The target is a 5'-nucleotidase C-terminal domain-containing protein from Chitinophagaceae.

Target sequence: MRRIFAFISFLFFGISSCTSIQPVTSLSFTDYRIAKEARTDTALAGMLAPYRTNMDITMNKVIGFSNTQMNARQPESGLGNFMADGIRVMAEKKYGKKVDAGFINQGGIRSYIPKGNITVGKIFELMPFDNLVVLQEVKGSVMQQFFDKMAADGGWPVSAGVKMEIRDKKAINVSINGKPLDPTVVYLIANSDYVANGGSDCEMLRRIPQQNKGYLLRDALIEFVSDFTRQGKPLDYSIEKRVVNVN

Starting minibinder sequence: MKVILEAKNLADAINLLNESAEELEKEGIKEAEIAIRFKNEKGKNVEKEHLYSKKDGKVIIEYIETKKI

All structures and binding effects here are model predictions, and experiments might show something different.

What happens if the binder's first helix takes L10Y+L17S+E19D? The modelled interaction gets much weaker. Originally, binder Leu10 rests against target Gly232, Lys233 and Pro234, Leu17 meets target Val62, and Glu19 has no lasting partner. The new design cannot be placed reliably. Tyrosine may crowd the target loop, and serine offers less nonpolar surface than leucine, but their effects cannot be separated.

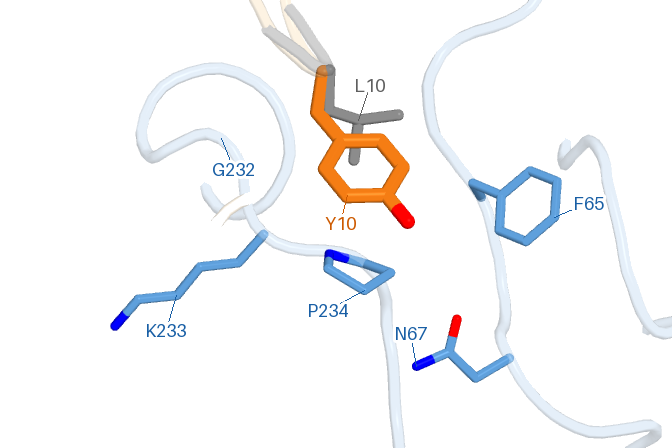
L10Y is overlaid on the earlier pose near target Phe65 and Gly232 to Pro234, with the old side chain gray, the new orange and target residues blue. Here and below, any dashes link polar atoms that lie close in one sampled model; the text counts only contacts that most of the models share.

Does reversing a charge further along the helix, with K26E, matter? Computed binding stays about the same. The binder adopts a different pose, but neither lysine nor glutamate here holds on to the target, which may explain the indifference. The starting design is kept.

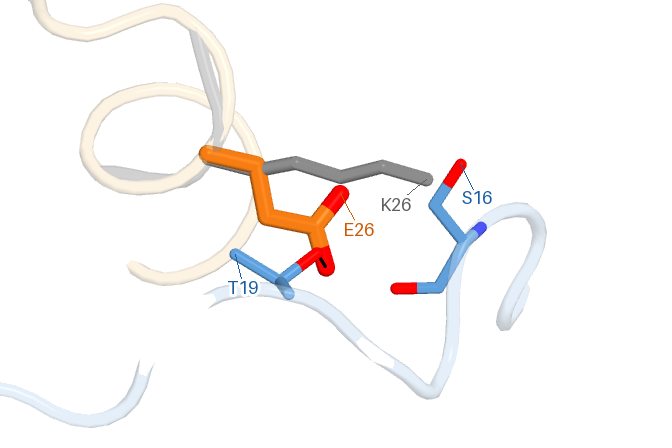
K26E appears with target Ser16 and Thr19, the old binder overlaid on the new pose.

How about L16Q+E22Y+E41F, spanning the helix and a loop? This design is predicted to bind far more weakly. Beforehand, binder Leu16 has no stable target contact, Glu22 grazes target Ile57, and loop residue Glu41 lies against target Pro234. Afterward there is no dependable pose, so contacts cannot identify the cause, and the changes are dropped.

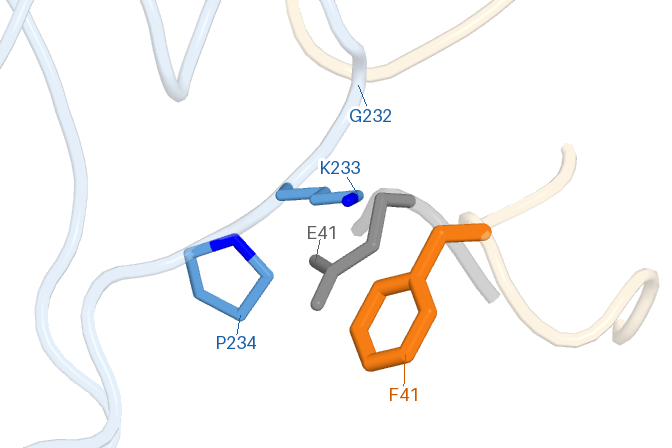
E41F is shown beside target Gly232, Lys233 and Pro234.

What does I4T do in the first strand? It is expected to reduce affinity. Binder Ile4 has no regular target partner, whereas the smaller, more polar threonine brushes target Thr25, Ser26 and Phe29. The binder also moves, and its Leu17 loses target Val62. Glancing contacts are probably poor payment for that hydrophobic one.

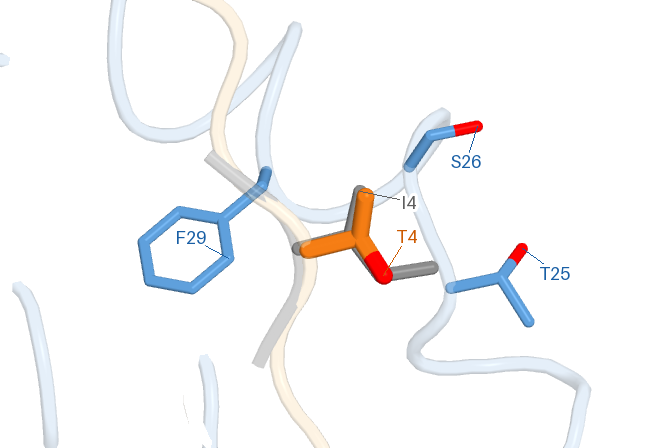
I4T appears with target Thr25, Ser26 and Phe29, the old binder overlaid on the new pose.

How do the chemically modest changes A11S+I14L+E41Q fare? Computed binding goes down. In the binder's helix, Ser11 keeps alanine's contact with target Thr229, but Leu14 loses that residue while retaining target Val62 and Gly64. Binder residue 41 trades target Pro234 for Gly232 and Lys233, and in the shifted pose binder Leu17 again leaves Val62. The helix may simply sit less snugly. The starting sequence remains the best design so far.

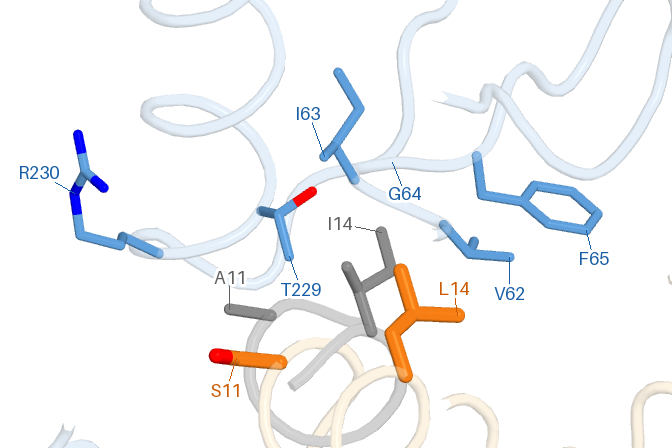
I14L and A11S are shown with target Val62 to Phe65, Thr229 and Arg230.

What follows from I4T+E41Y+H50F? The modelled interaction gets much stronger, making this the best design so far. Binder Tyr41 lies against target Lys233 as well as Pro234. In the third strand, binder His50 had a hydrogen bond to target Asn117; Phe50 instead nestles against both Asn117 and target Phe65. As the pose adjusts, binder Ile61 and Tyr63 gain backbone hydrogen bonds to Asn117.

Aromatic rings suit the nonpolar faces of proline and phenylalanine. Since Thr4 has no lasting target contact and was unfavorable alone, the new rings are the likelier source of the gain, though neither is isolated. All three changes carry forward.

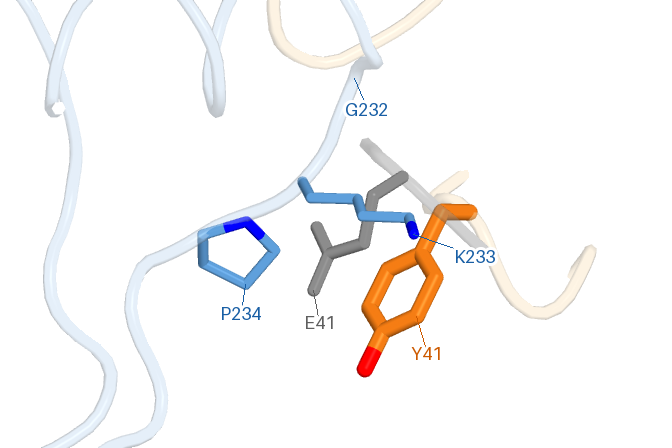
E41Y is shown beside target Gly232, Lys233 and Pro234.

And if E27L replaces a charge on the helix with a nonpolar side chain? The design is predicted to bind more tightly, and it becomes the best design so far. Neither Glu27 nor Leu27 of the binder steadily touches the target, so direct contacts do not explain this. The pose moves, leaving an indirect effect possible.

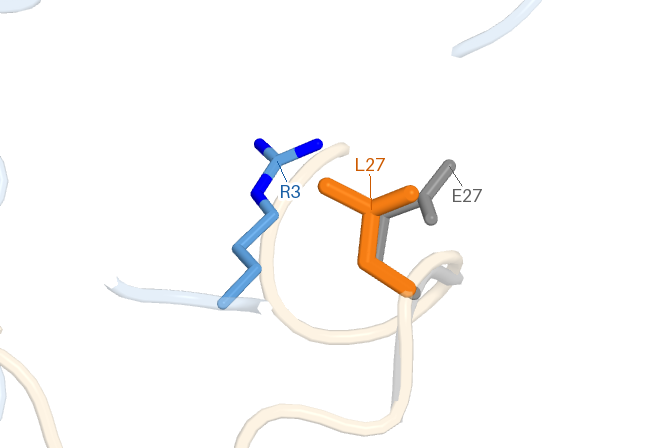
E27L appears with target Arg3, the old binder overlaid on the new pose.

What is the effect of Y63N, in the fourth strand? Computed binding drops sharply. Binder Tyr63 lies across target Phe65, Lys115 and Gly116 and makes a backbone hydrogen bond to Asn117; with asparagine, no trustworthy pose emerges. Asparagine has the same backbone groups, so the missing ring is the probable cause, perhaps because its packing holds the strand in place. Tyrosine stays.

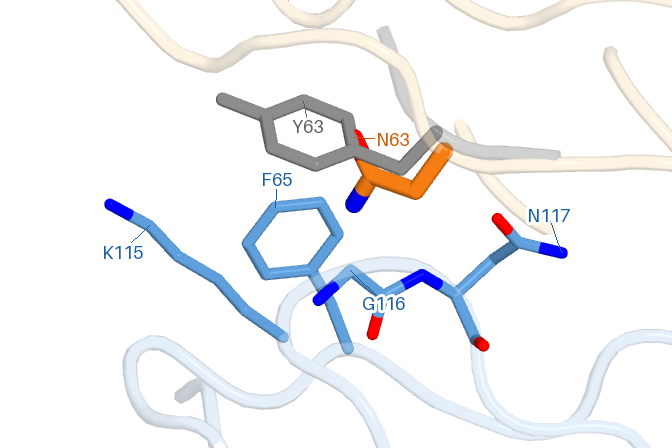
Y63N is overlaid on the earlier pose beside target Phe65, Lys115, Gly116 and Asn117.

Where does K48E+F50I+E65Y lead? It is expected to be a far weaker binder, and its placement is uncertain. In the best design so far, binder Lys48 and Phe50 both meet target Phe65, while binder loop residue Glu65 forms a salt bridge with target Lys115. The changes reverse a charge, remove a ring and take away the acid of that bridge. Any of these could contribute, and none is kept.

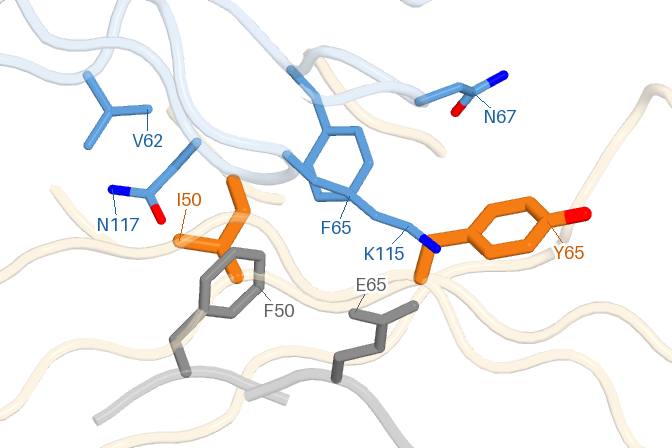
F50I and E65Y are overlaid on the earlier pose near target Phe65, Lys115 and Asn117.

What if the third strand takes K48M instead? Predicted affinity is essentially unchanged. Methionine leans on target Phe65 just as lysine does, suggesting that this contact depends on a long nonpolar stretch more than on charge. The binder shifts and its Glu65 loses target Lys115, so that salt bridge seems dispensable here. Lys48 is retained.

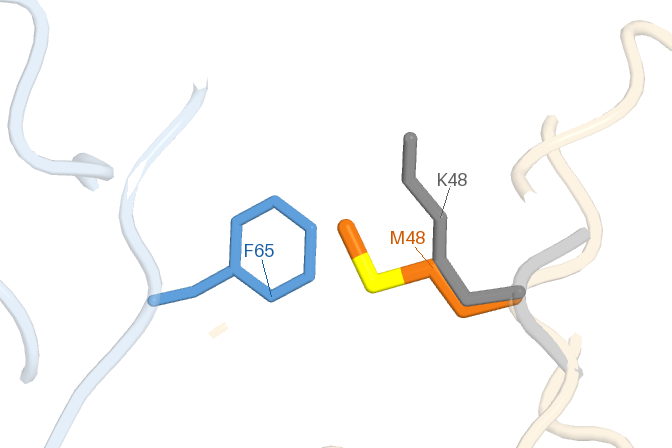
K48M appears with target Phe65, the old binder overlaid on the new pose.

How does the design respond to K2R+N18M+K26Q? The modelled interaction weakens greatly, and the changes are discarded. Beforehand, binder Lys2 in the first strand only skims target Phe29, and Lys26 has no steady partner, but helix residue Asn18 touches target Val62 and hydrogen bonds to its backbone. Methionine's side chain cannot donate such a bond. That makes N18M a reasonable suspect, although there is no reliable new pose to check.

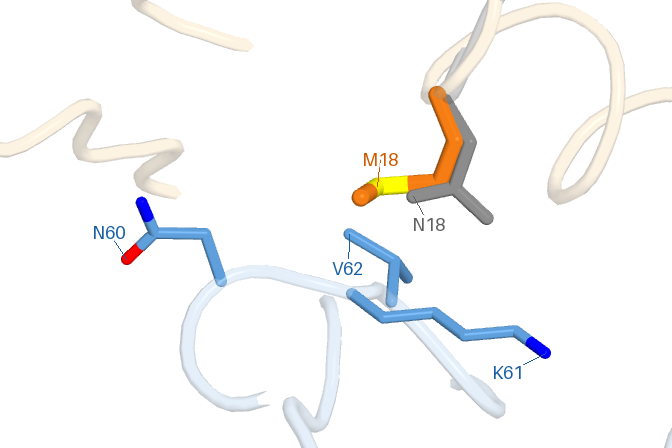
N18M is overlaid on the earlier pose beside target Asn60, Lys61 and Val62.

What comes of adding aromatic rings through K8Y+L10Y+E25F? This design is predicted to bind much more weakly and has no convincing pose. Binder Lys8, in a loop, and Glu25, in the helix, have no stable target contacts to lose. Leu10, however, now fits against target Phe65 as well as Gly232 to Pro234. Both designs containing L10Y fare badly, hinting at limited room, though each includes other changes.

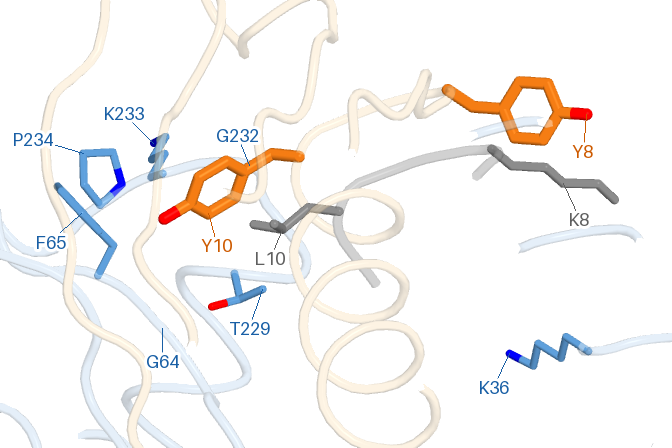
L10Y and K8Y are shown with target Lys36, Phe65, Thr229 and Gly232 to Pro234.

Does shortening an acid on the helix, with E23D, make a difference? Computed binding holds roughly level. Unlike binder Glu23, Asp23 forms salt bridges with target Lys36 and Arg39. The altered pose also brings binder Leu5 against target Tyr32 and binder Glu19 against Lys36. Exposed charges give up favorable contact with water when they pair, which may be why these additions bring no clear gain. The change is not carried forward.

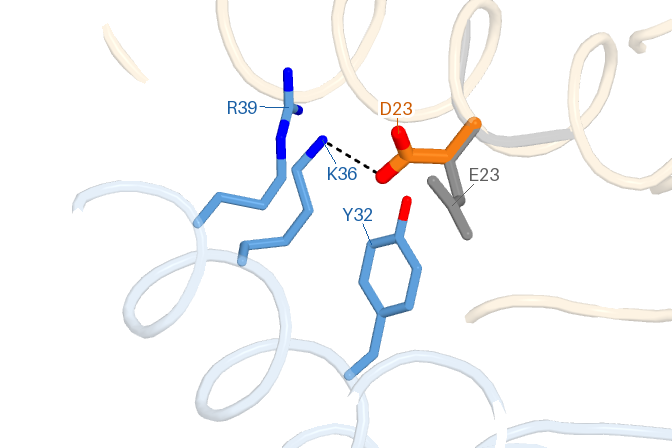
E23D appears with target Tyr32, Lys36 and Arg39, the old binder overlaid on the new pose.

What about E6D+F50Y+E65N? Together they are expected to reduce affinity. Binder position 6, in the first strand, has no lasting target contact with either acid. In the shifted pose, binder Tyr50 keeps target Asn117 but loses Phe65, and binder Asn65 gives up glutamate's packing and salt bridge with target Lys115. Either loss might matter, and the design is set aside.

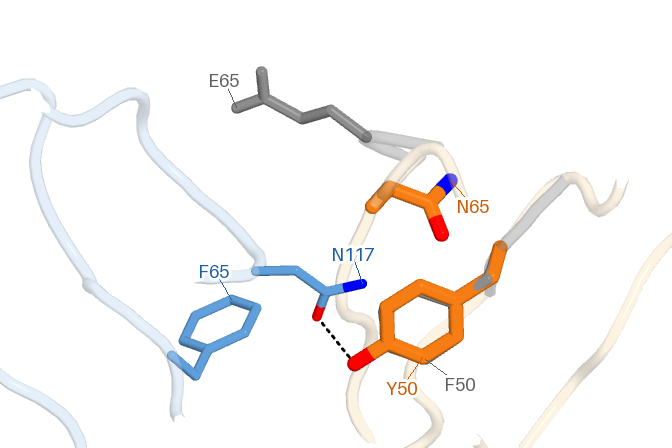
F50Y and E65N appear with target Phe65 and Asn117, the old binder overlaid on the new pose.

How much does E62D matter in the fourth strand? The modelled interaction is about as strong as before. Either acid only grazes target Asn117, so although the pose moves, shortening this side chain seems to put little at stake. Binder Glu62 stays.

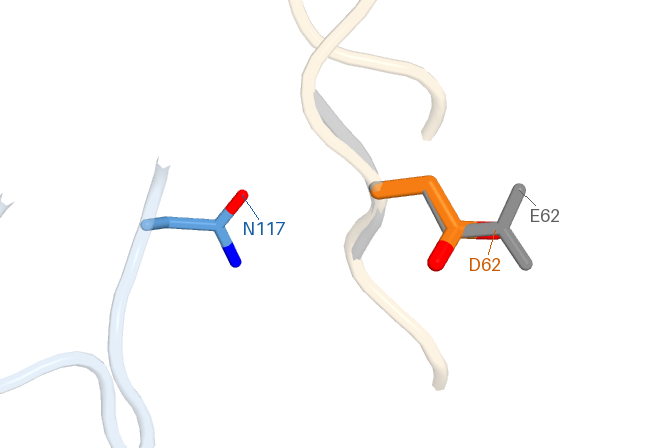
E62D appears with target Asn117, the old binder overlaid on the new pose.

What does F50Y do by itself? Computed binding falls steeply. The pose shifts, and again the binder's ring keeps target Asn117 while parting from target Phe65. The added hydroxyl may be too bulky or too polar for the spot phenylalanine occupies. The penalty was milder alongside E6D+E65N, a difference the contacts do not explain. Phe50 is kept.

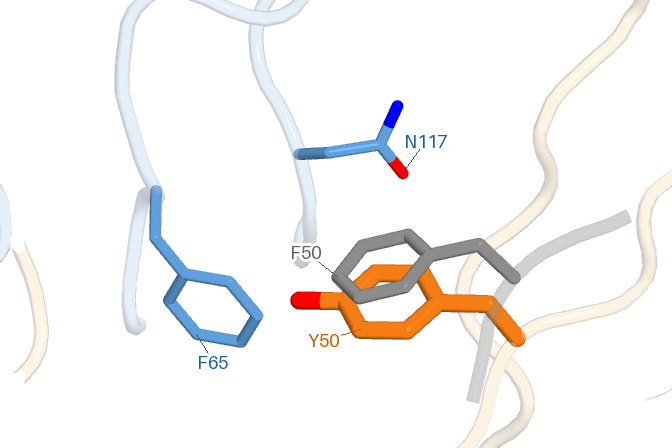
F50Y is shown beside target Phe65 and Asn117.

And what does L10F do on the helix? The result is expected to be a much weaker binder. Binder Phe10 keeps leucine's contacts with target Phe65, Gly232, Lys233 and Pro234, and even adds Thr229, so no lost partner accounts for it. The pose does move, and a rigid, larger ring may force a poorer overall fit, which would also agree with the L10Y designs.

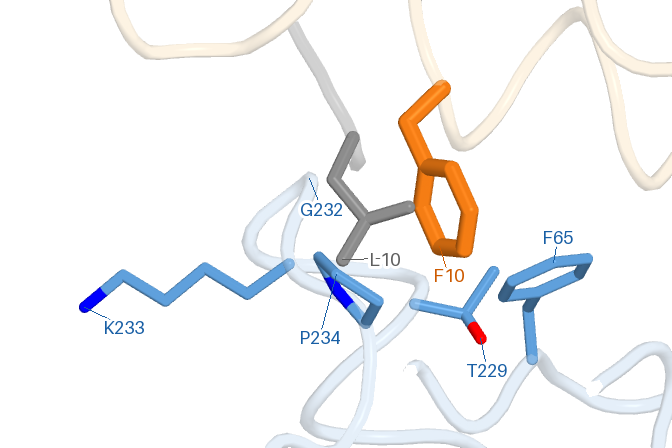
L10F is shown with target Phe65, Thr229, Gly232, Lys233 and Pro234.

The best design overall carries I4T+E27L+E41Y+H50F. It is predicted to bind far more tightly than the starting design, with a confidently modelled interface.

Final sequence: MKVTLEAKNLADAINLLNESAEELEKLGIKEAEIAIRFKNYKGKNVEKEFLYSKKDGKVIIEYIETKKI

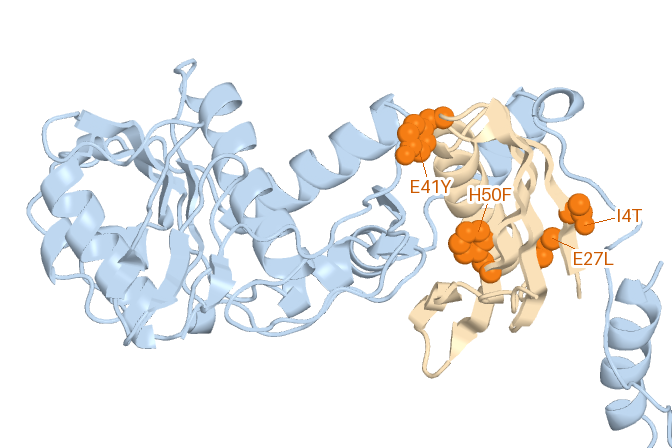
The final complex has the target in pale blue and the binder in pale orange, with side chains that differ from the start as orange spheres.

So what does this target want from a binder? The predictions favor a helix with aliphatic side chains: binder Leu10 against target Phe65 and Gly232 to Pro234, Ala11 against target Thr229, and Ile14 and Leu17 around target Val62, whose backbone takes a hydrogen bond from binder Asn18.

They also favor aromatic rings outside the helix: binder Tyr41 on target Lys233 and Pro234, and binder Phe50 and Tyr63 around target Phe65, joined by a long side chain, lysine or methionine, at 48. The binder's fourth strand adds backbone hydrogen bonds, from Val59 to target Asn60 and from Ile61 and Tyr63 to target Asn117. Leucine is preferred to glutamate at binder position 27, for reasons the contacts leave open.

The predictions argue against a ring at binder position 10, a hydroxyl on the ring at 50, and a small polar residue such as asparagine at 63. Salt bridges seem to count for less, since neither losing the one from binder Glu65 alongside K48M nor gaining new ones at 23 moves computed binding much. Close nonpolar fit, especially around target Phe65, is what they most consistently favor.